Binding a strand and its neighbouring loops on a MaoC family dehydratase

A surface made of an exposed strand, a short stretch of helix and several loops poses an awkward chemical problem. Its backbone groups and charged side chains are comfortable in water, and a binder must replace whatever water it displaces with suitable partners. Our example was a MaoC family dehydratase from Sphingobium, faced by a 79-residue minibinder. All the structures and outcomes here were computed, and none was measured.

Target sequence: MPVPIASPENDEMGVMQIDGIAFGTLEKHEGRTFGPSAWRDITQARVDLFADATDDHQWIHVDTRRAGQELGGTIAHGFLTLSLLPTMMEDLLRVEGVGHILNYGLNRVRFIQPVRTGQRVRSRLRILGVESRGAGRMVCCEMTVEVEGESRPACVAETVMLYLPAVPA

Starting binder: MEKQTFIFKSKKAIIHAVAIRNEETGKWTLAWAKYDLKGKPKQRSSLPVKNPKNLAKEALKILKDLYEDLGDLKLIEEE

In silico complex, binder last:
């Protein structure tokens, strides 16, 4: 289908809840891909805030005049793109019956291509594996960050999350 | 590109699905969008198809396995 997909970013999706999957059935969803998420704008303002938060003011990210002349525009920090994953996951995977989700880390991350300011990103999540860990489940996911109009992803990351079941009150 | 599309419906949801064959590997994937009866999108997902001999039957089996609470899910259109 050559027609561009219409963007729903304006709805915020904030009043829409995605359907969840039950904690007890997590294993049956191995291999399943969720998404894509809603598009998110990578604005210069967002990049500037990330630069301030991380003390990373390299000219390629924040000097719009120089980057405009030498690169055709500024680019986002690779770690900004990675840092969007937790909130993108909320658009992709909701697990019911969970008390806490602990960020166990990342197995691997690859930054495939830069994201230029003015572009939009979204992600997809594929469940790679689910392992029992006590009462919990260790869930490994491959998250792929897509760039609007591009065939190559910006980022591919393997997230590892520990899902702990809700405790009776 | 080899594909087949389906619409499934129950009293709780409408699911638009497509089964697509990867030309390089010959493997099939089922991709779908689930909507509530008001047409509001609730989930987009995909899964590899293990048995592509009857795609409509296999798609229904997959969706019934994954969505236990949808009730009587029926194929209403295929192309």
């Amino acid at each position: 289908m050559p027609v561009p997909i219409a963007s729903p970013e304006n709805d915020e999706m904030g009043v829409m809840q995605i359907d969840g999957i039950a904690f007890g059935t997590l294993e049956k969803h191995e291999g399943r891909t969720f998404g894509p998420s809603a598009w998110r704008d990578i604005t210069q303002a967002r990049v500037d805030l990330f630069a301030d938060a991380t003390d990373d003011h390299q000219w390629i990210h924040v000097d719009t005049r120089r980057a405009g002349q030498e690169l055709g525009g500024t680019i986002a920090h690779g770690f900004l793109t990675l840092s969007l994953l937790p909130t993108m996951m909320e658009d992709l995977l909701r697990v019911e019956g969970v008390g806490h989700i602990l960020n166990y880390g990342l197995n691997r991350v690859r930054f495939i291509q830069p994201v230029r300011t003015g572009q939009r990103v979204r992600s997809r999540l594929r469940i790679l594996g689910v392992e029992s860990r006590g009462a919990g489940r260790m869930v490994c996911c491959e998250m792929t960050v897509e760039v609007e109009g591009e065939s190559r992803p910006a980022c591919v990351a393997e997230t590892v999350m520990l899902y702990l079941p809700a405790v009776p009150a | 590109m080899e594909k087949q599309t389906f619409i499934f419906k129950s009293k709780k949801a409408i699911i638009h699905a497509v089964a697509i064959r990867n030309e390089e590997t010959g493997k099939w994937t089922l991709a779908w969008a689930k909507y509530d009866l008001k047409g509001k999108p609730k989930q987009r997902s995909s899964l590899p198809v293990k048995n592509p001999k009857n795609l409509a039957k296999e798609a229904l089996k997959i969706l019934k396995d994954l969505y236990e609470d949808l009730g009587d899910l029926k194929l209403i259109e295929e192309e």

At the start, the binder's fourth strand made backbone hydrogen bonds from K42, R44 and S46 to target D19, G35 and T33, respectively. Binder Q43, S45 and Y67 hydrogen-bonded to target R32, while binder K34 and E68 formed salt bridges with target D19 and K28. Each variant changed binder residues in the working design, the best so far, and was compared with it.

The first variant, K42->R + D65->W, was predicted to improve binding. Arginine on the fourth strand kept the backbone bond and packing with target D19 and added a salt bridge to it. Tryptophan on the binder's helix kept a backbone bond to target K28 and also packed against it, as a broad ring can against lysine's hydrocarbon stem. Either could have helped, and both entered the working design.

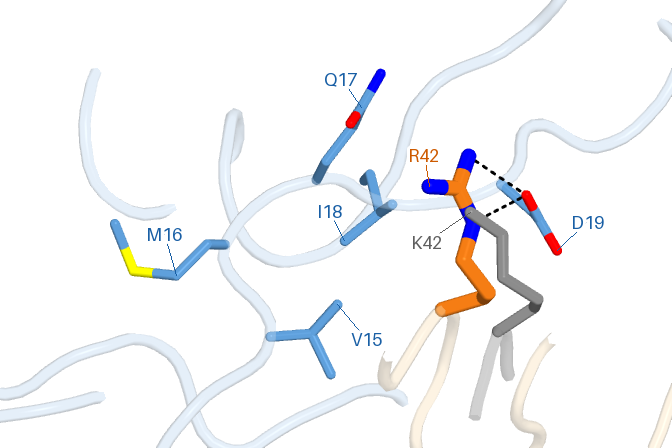
K42->R beside target V15 to D19, with the old side chain gray, the new one orange and target residues blue. Throughout, dashed lines are the polar contacts of just the one model drawn; the description keeps to bonds found in a majority of the models.

With Y35->N + Q43->I, predicted affinity fell. Binder Q43 had hydrogen-bonded to target R32 and the D19 backbone, which isoleucine's side chain cannot do. It packed on target I5 in a shifted pose, and binder R42 lost its backbone bond to D19. Position 35, on the third strand, only grazed the target before and after. Lost polar anchoring was a plausible cause.

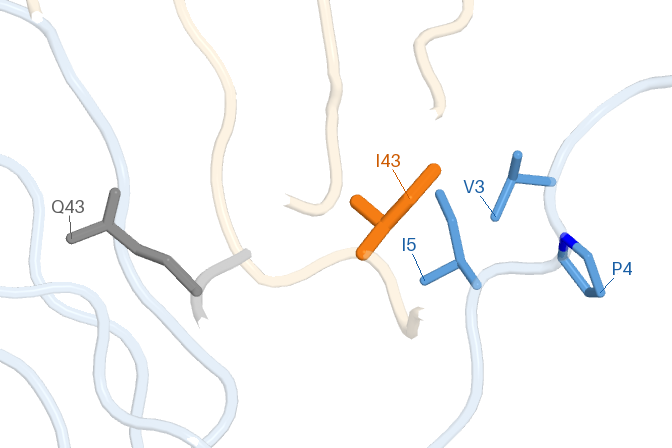
Q43->I near target V3, P4 and I5, with the old binder laid onto the new pose.

H16->F + R42->K was expected to give a weaker binder. Phenylalanine on the second strand traded faint contact with target I5 and P8 for packing on V3. Lysine kept the backbone bond to target D19 but lost the salt bridge. That suggested arginine's longer reach was useful, although the accompanying change prevented a clean test.

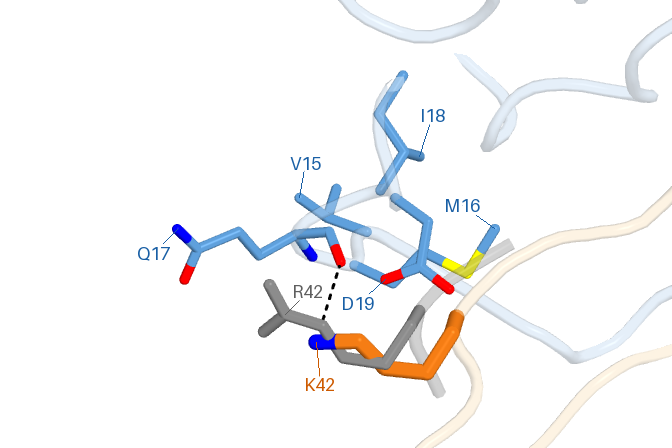
R42->K beside target V15 to D19.

K34->S + Q43->R was predicted to impair binding severely, and the complex could not be placed with confidence. Serine removed the charge that had paired with target D19, while arginine put a positive charge where glutamine had bonded to target R32. Lost attraction and added repulsion were both possible explanations.

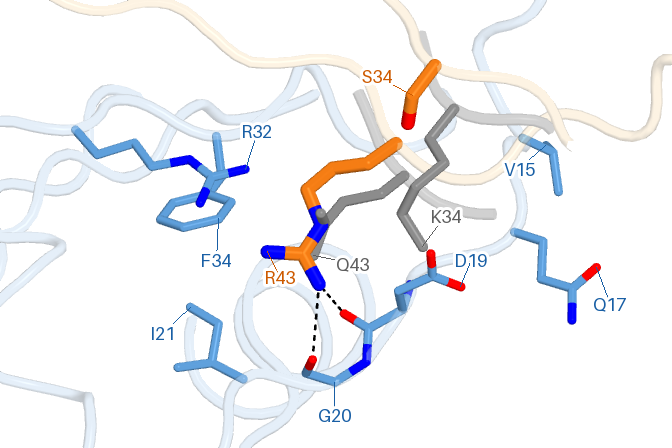
Q43->R + K34->S, with target residues including D19, R32 and F34.

For V18->N + S45->E, predicted affinity dropped steeply, leaving no reliable structure to inspect. Binder V18, on the second strand, had packed on target P8, a job poorly suited to polar asparagine. Binder S45 had bonded to target R32 and the T33 backbone. Glutamate might seem a natural partner for arginine, but it may have been too long for this position.

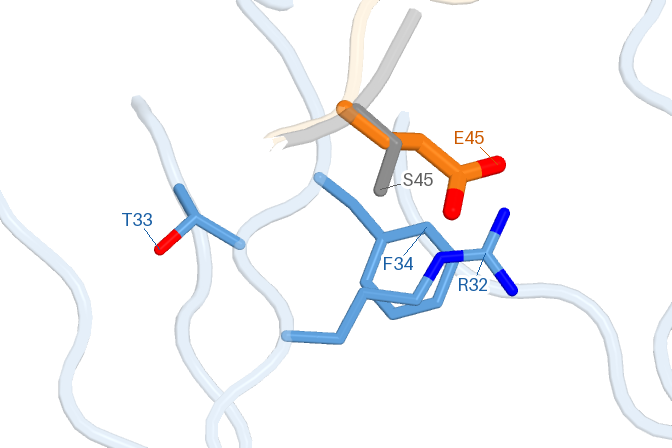
S45->E near target R32, T33 and F34, with the variant laid onto the earlier pose.

P41->E + E68->R, both in binder loops, was expected to bind more weakly. Position 41 made only glancing contact in either form. At 68, reversing the charge removed the salt bridge to target K28, which could have contributed. Binder R44 also lost its salt bridge to target D11, so the effects extended beyond the changed residues.

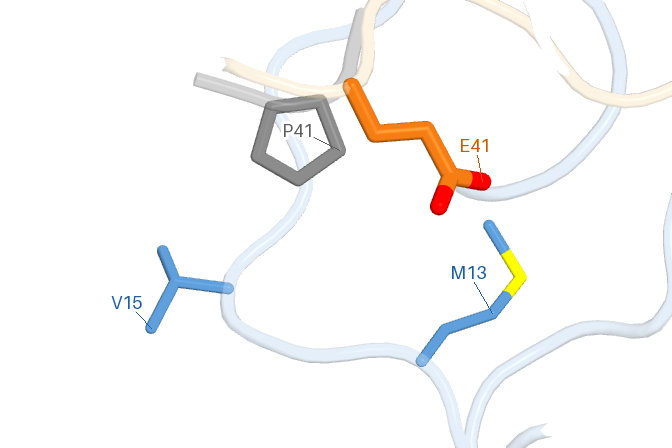
P41->E near target M13 and V15.

K3->Y + S45->W brought a large fall in predicted affinity, and the binding geometry became uncertain. Binder K3, on the first strand, had lacked any steady target contact, whereas S45 lay in the middle of the interface. Both glutamate and tryptophan at 45 had now accompanied heavy losses, consistent with a need for a small side chain, though neither was tried alone.

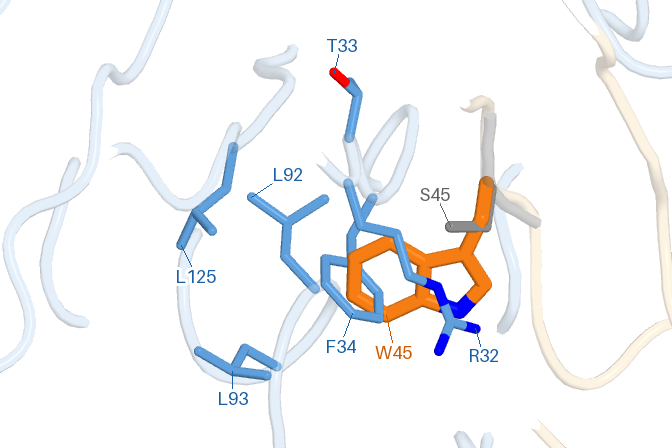
S45->W with target R32 to F34, L92, L93 and L125, the variant laid onto the earlier pose.

W32->D + S46->K was expected to be a far weaker binder, with no trustworthy docking arrangement. Binder W32, on the third strand, had only brushed target P8 and R32, and S46 had paired with target T33 through backbone atoms that lysine also has. Those contacts did not explain the loss. Removing a large aromatic residue might have disturbed the binder's own fold.

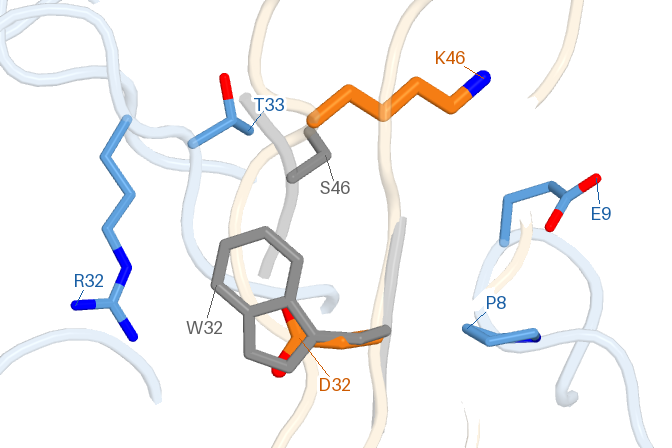
S46->K + W32->D near target P8, E9, R32 and T33, with the variant laid onto the earlier pose.

Predicted affinity rose with L47->F + E68->D. On the fourth strand, leucine had packed on target R32, and phenylalanine covered G31 as well. Glycine leaves the backbone exposed, which may have suited a flat ring. Aspartate retained the salt bridge to target K28. Binder L66 gained packing on target H29, while W65 lost its backbone bond to K28. The two changes were carried forward together.

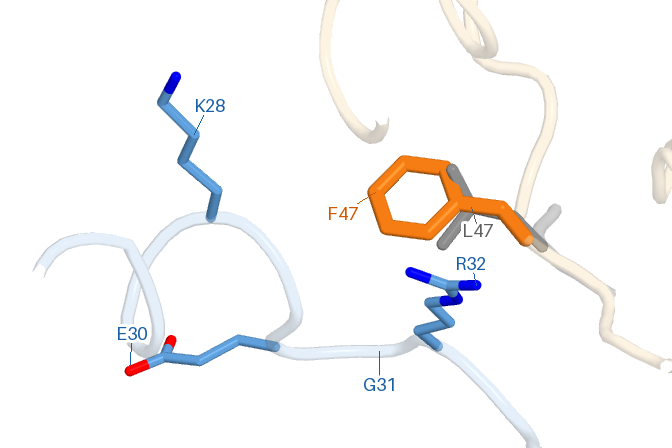
L47->F beside target K28, E30, G31 and R32.

Q43->D left predicted affinity about the same. Glutamine's hydrogen bonds to target R32 and the D19 backbone gave way to a salt bridge with R32, and binder S45 lost its bond to the T33 backbone. Gains and losses apparently balanced, so the working design kept glutamine.

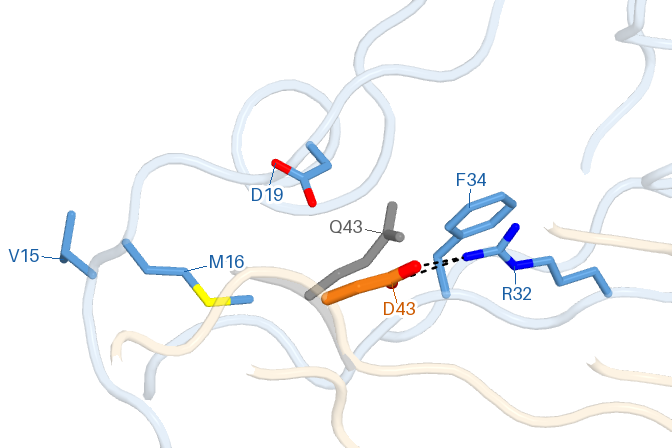
Q43->D among target V15, M16, D19, R32 and F34.

A31->K was predicted to strengthen binding. Alanine on the third strand had scarcely reached target I5 and P8, whereas lysine formed a salt bridge with target D11. Binder R42 also gained a backbone bond and packing with target I18, and binder P41 packed on V15. The benefit belonged to this single change, probably because it brought a positive charge to an acidic loop. It joined the working design.

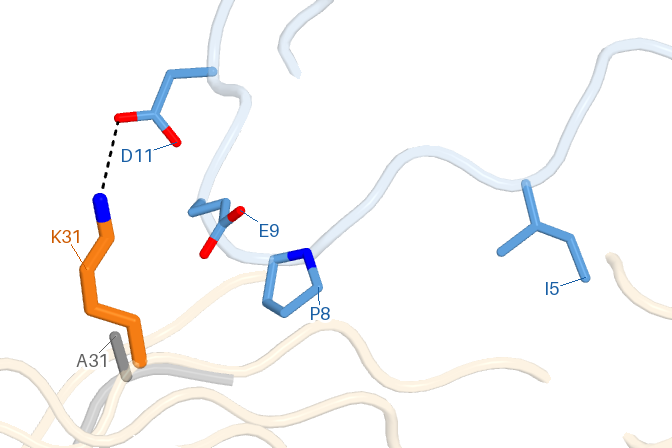
A31->K near target I5, P8, E9 and D11.

W32->Y + G39->N was expected to weaken binding greatly. Yet tyrosine gained a hydrogen bond to target R32, and asparagine, in a previously noncontacting loop position, packed on target I5. These contacts offered no explanation. Both replacements of binder W32 had fared badly, hinting at a structural role, but losing glycine's flexibility could also have mattered.

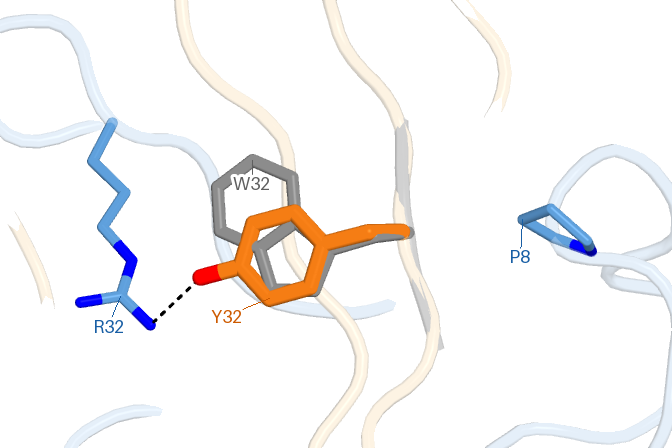
W32->Y beside target P8 and R32.

R44->T made little difference to predicted affinity. Arginine had bonded to the backbone of target S7, P8 and N10 and formed a salt bridge with D11. Threonine gave these up, but preserved the V15 packing and its own backbone bonds to target Q17 and G35, adding side-chain bonds to both. Nearby bonds seemed to compensate for distant ones. Arginine stayed in the working design.

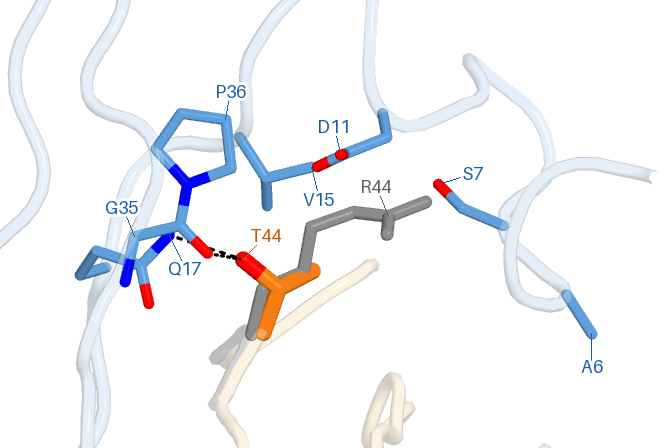
R44->T with target residues including D11, V15, Q17 and G35.

Predicted affinity fell sharply for Y35->F + F47->W. Binder Y35 had by now packed on target I5 and bonded to the A6 backbone. Phenylalanine, lacking the hydroxyl, merely packed on A6. Tryptophan spread across target H29 to R32, but binder R42 lost its hold on target I18. The missing hydroxyl or the bulkier ring could have been responsible.

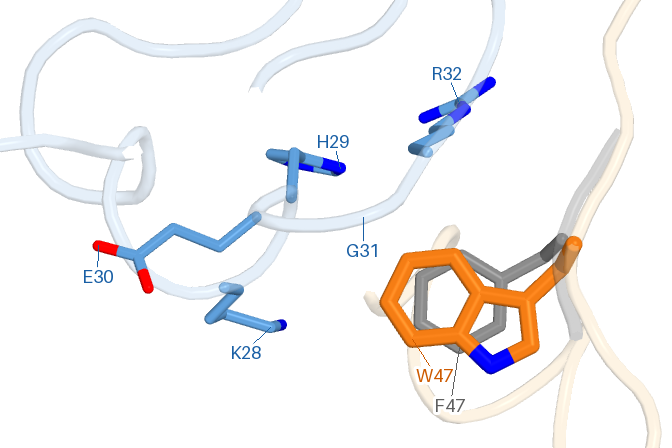
F47->W against target K28 to R32.

D68->Y was predicted to impair binding. Aspartate was by then only lightly touching target T25 and K28, and tyrosine packed on T25. Since both arginine and tyrosine at 68 had accompanied losses, a negative charge near target K28 seemed useful even without a steady salt bridge.

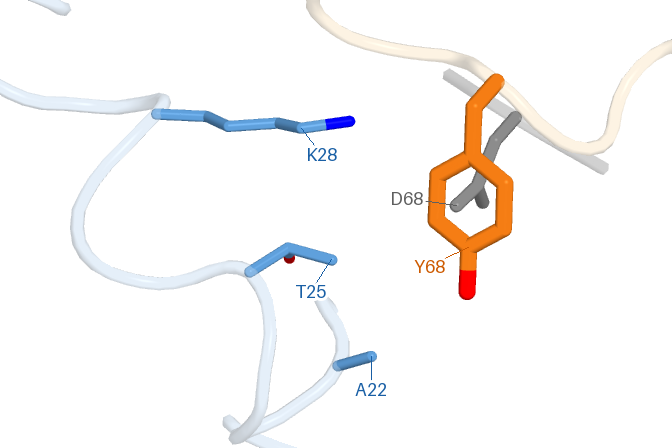
D68->Y near target A22, T25 and K28.

K31->W + R44->Q was expected to make a weaker binder. Tryptophan packed on target A6, S7 and P8, and glutamine retained the backbone bonds to target Q17 and G35, but both salt bridges to D11 disappeared. Losing R44 had been tolerated while K31 remained, suggesting that D11 needed a positive partner and that packing was a poor substitute.

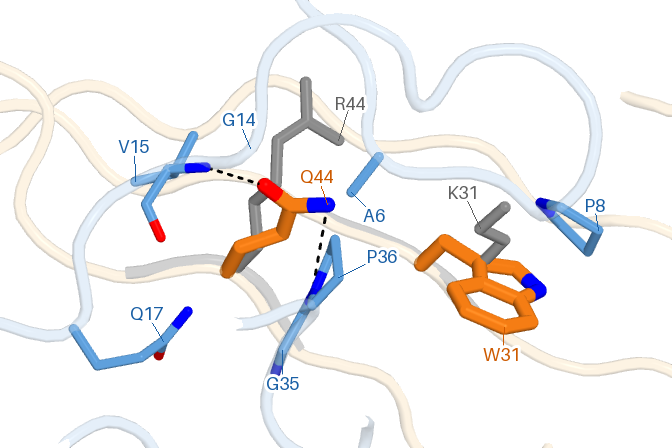
R44->Q + K31->W with target residues including A6, P8, V15, Q17 and G35.

The best design overall therefore carried A31->K + K42->R + L47->F + D65->W + E68->D. It was expected to be a much stronger binder than the start, and its interface was modelled with confidence.

Final binder: MEKQTFIFKSKKAIIHAVAIRNEETGKWTLKWAKYDLKGKPRQRSSFPVKNPKNLAKEALKILKWLYDDLGDLKLIEEE

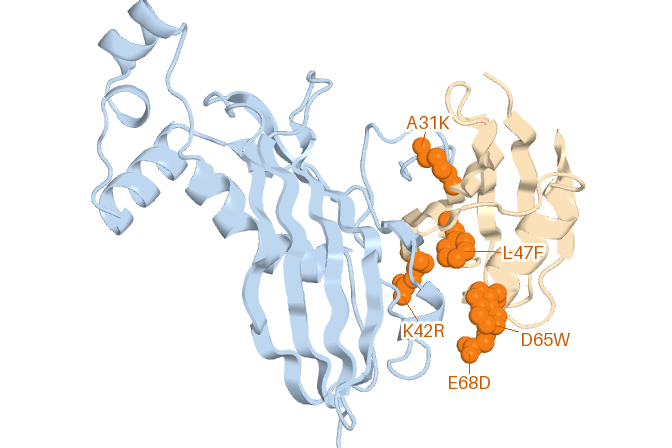
The final complex, with the target pale blue, the binder pale orange and side chains differing from the start as orange spheres.

For this target, the predictions favored a binder strand spanning positions 42 to 46, with backbone bonds to target I18, D19, G35 and T33. They favored positive side chains facing the acidic loops: binder K31 at target D11, and binder K34 and R42 at target D19. Near target R32, they favored glutamine or aspartate at binder 43, a small serine at 45 and phenylalanine at 47. Position 44 accepted arginine or threonine. Toward target K28, the preferred design offered tryptophan at 65 and an acid at 68.

The predictions also favored keeping binder V18, W32 and Y35, and avoiding bulk at 45, a hydrophobic or positive residue at 43, and loss of the charge at 68. Much of this advice rested on paired changes, with the clearest support coming from positions tested alone. Extra packing did not reliably raise predicted affinity, especially when it came at the expense of a complementary charge or a hydrogen bond.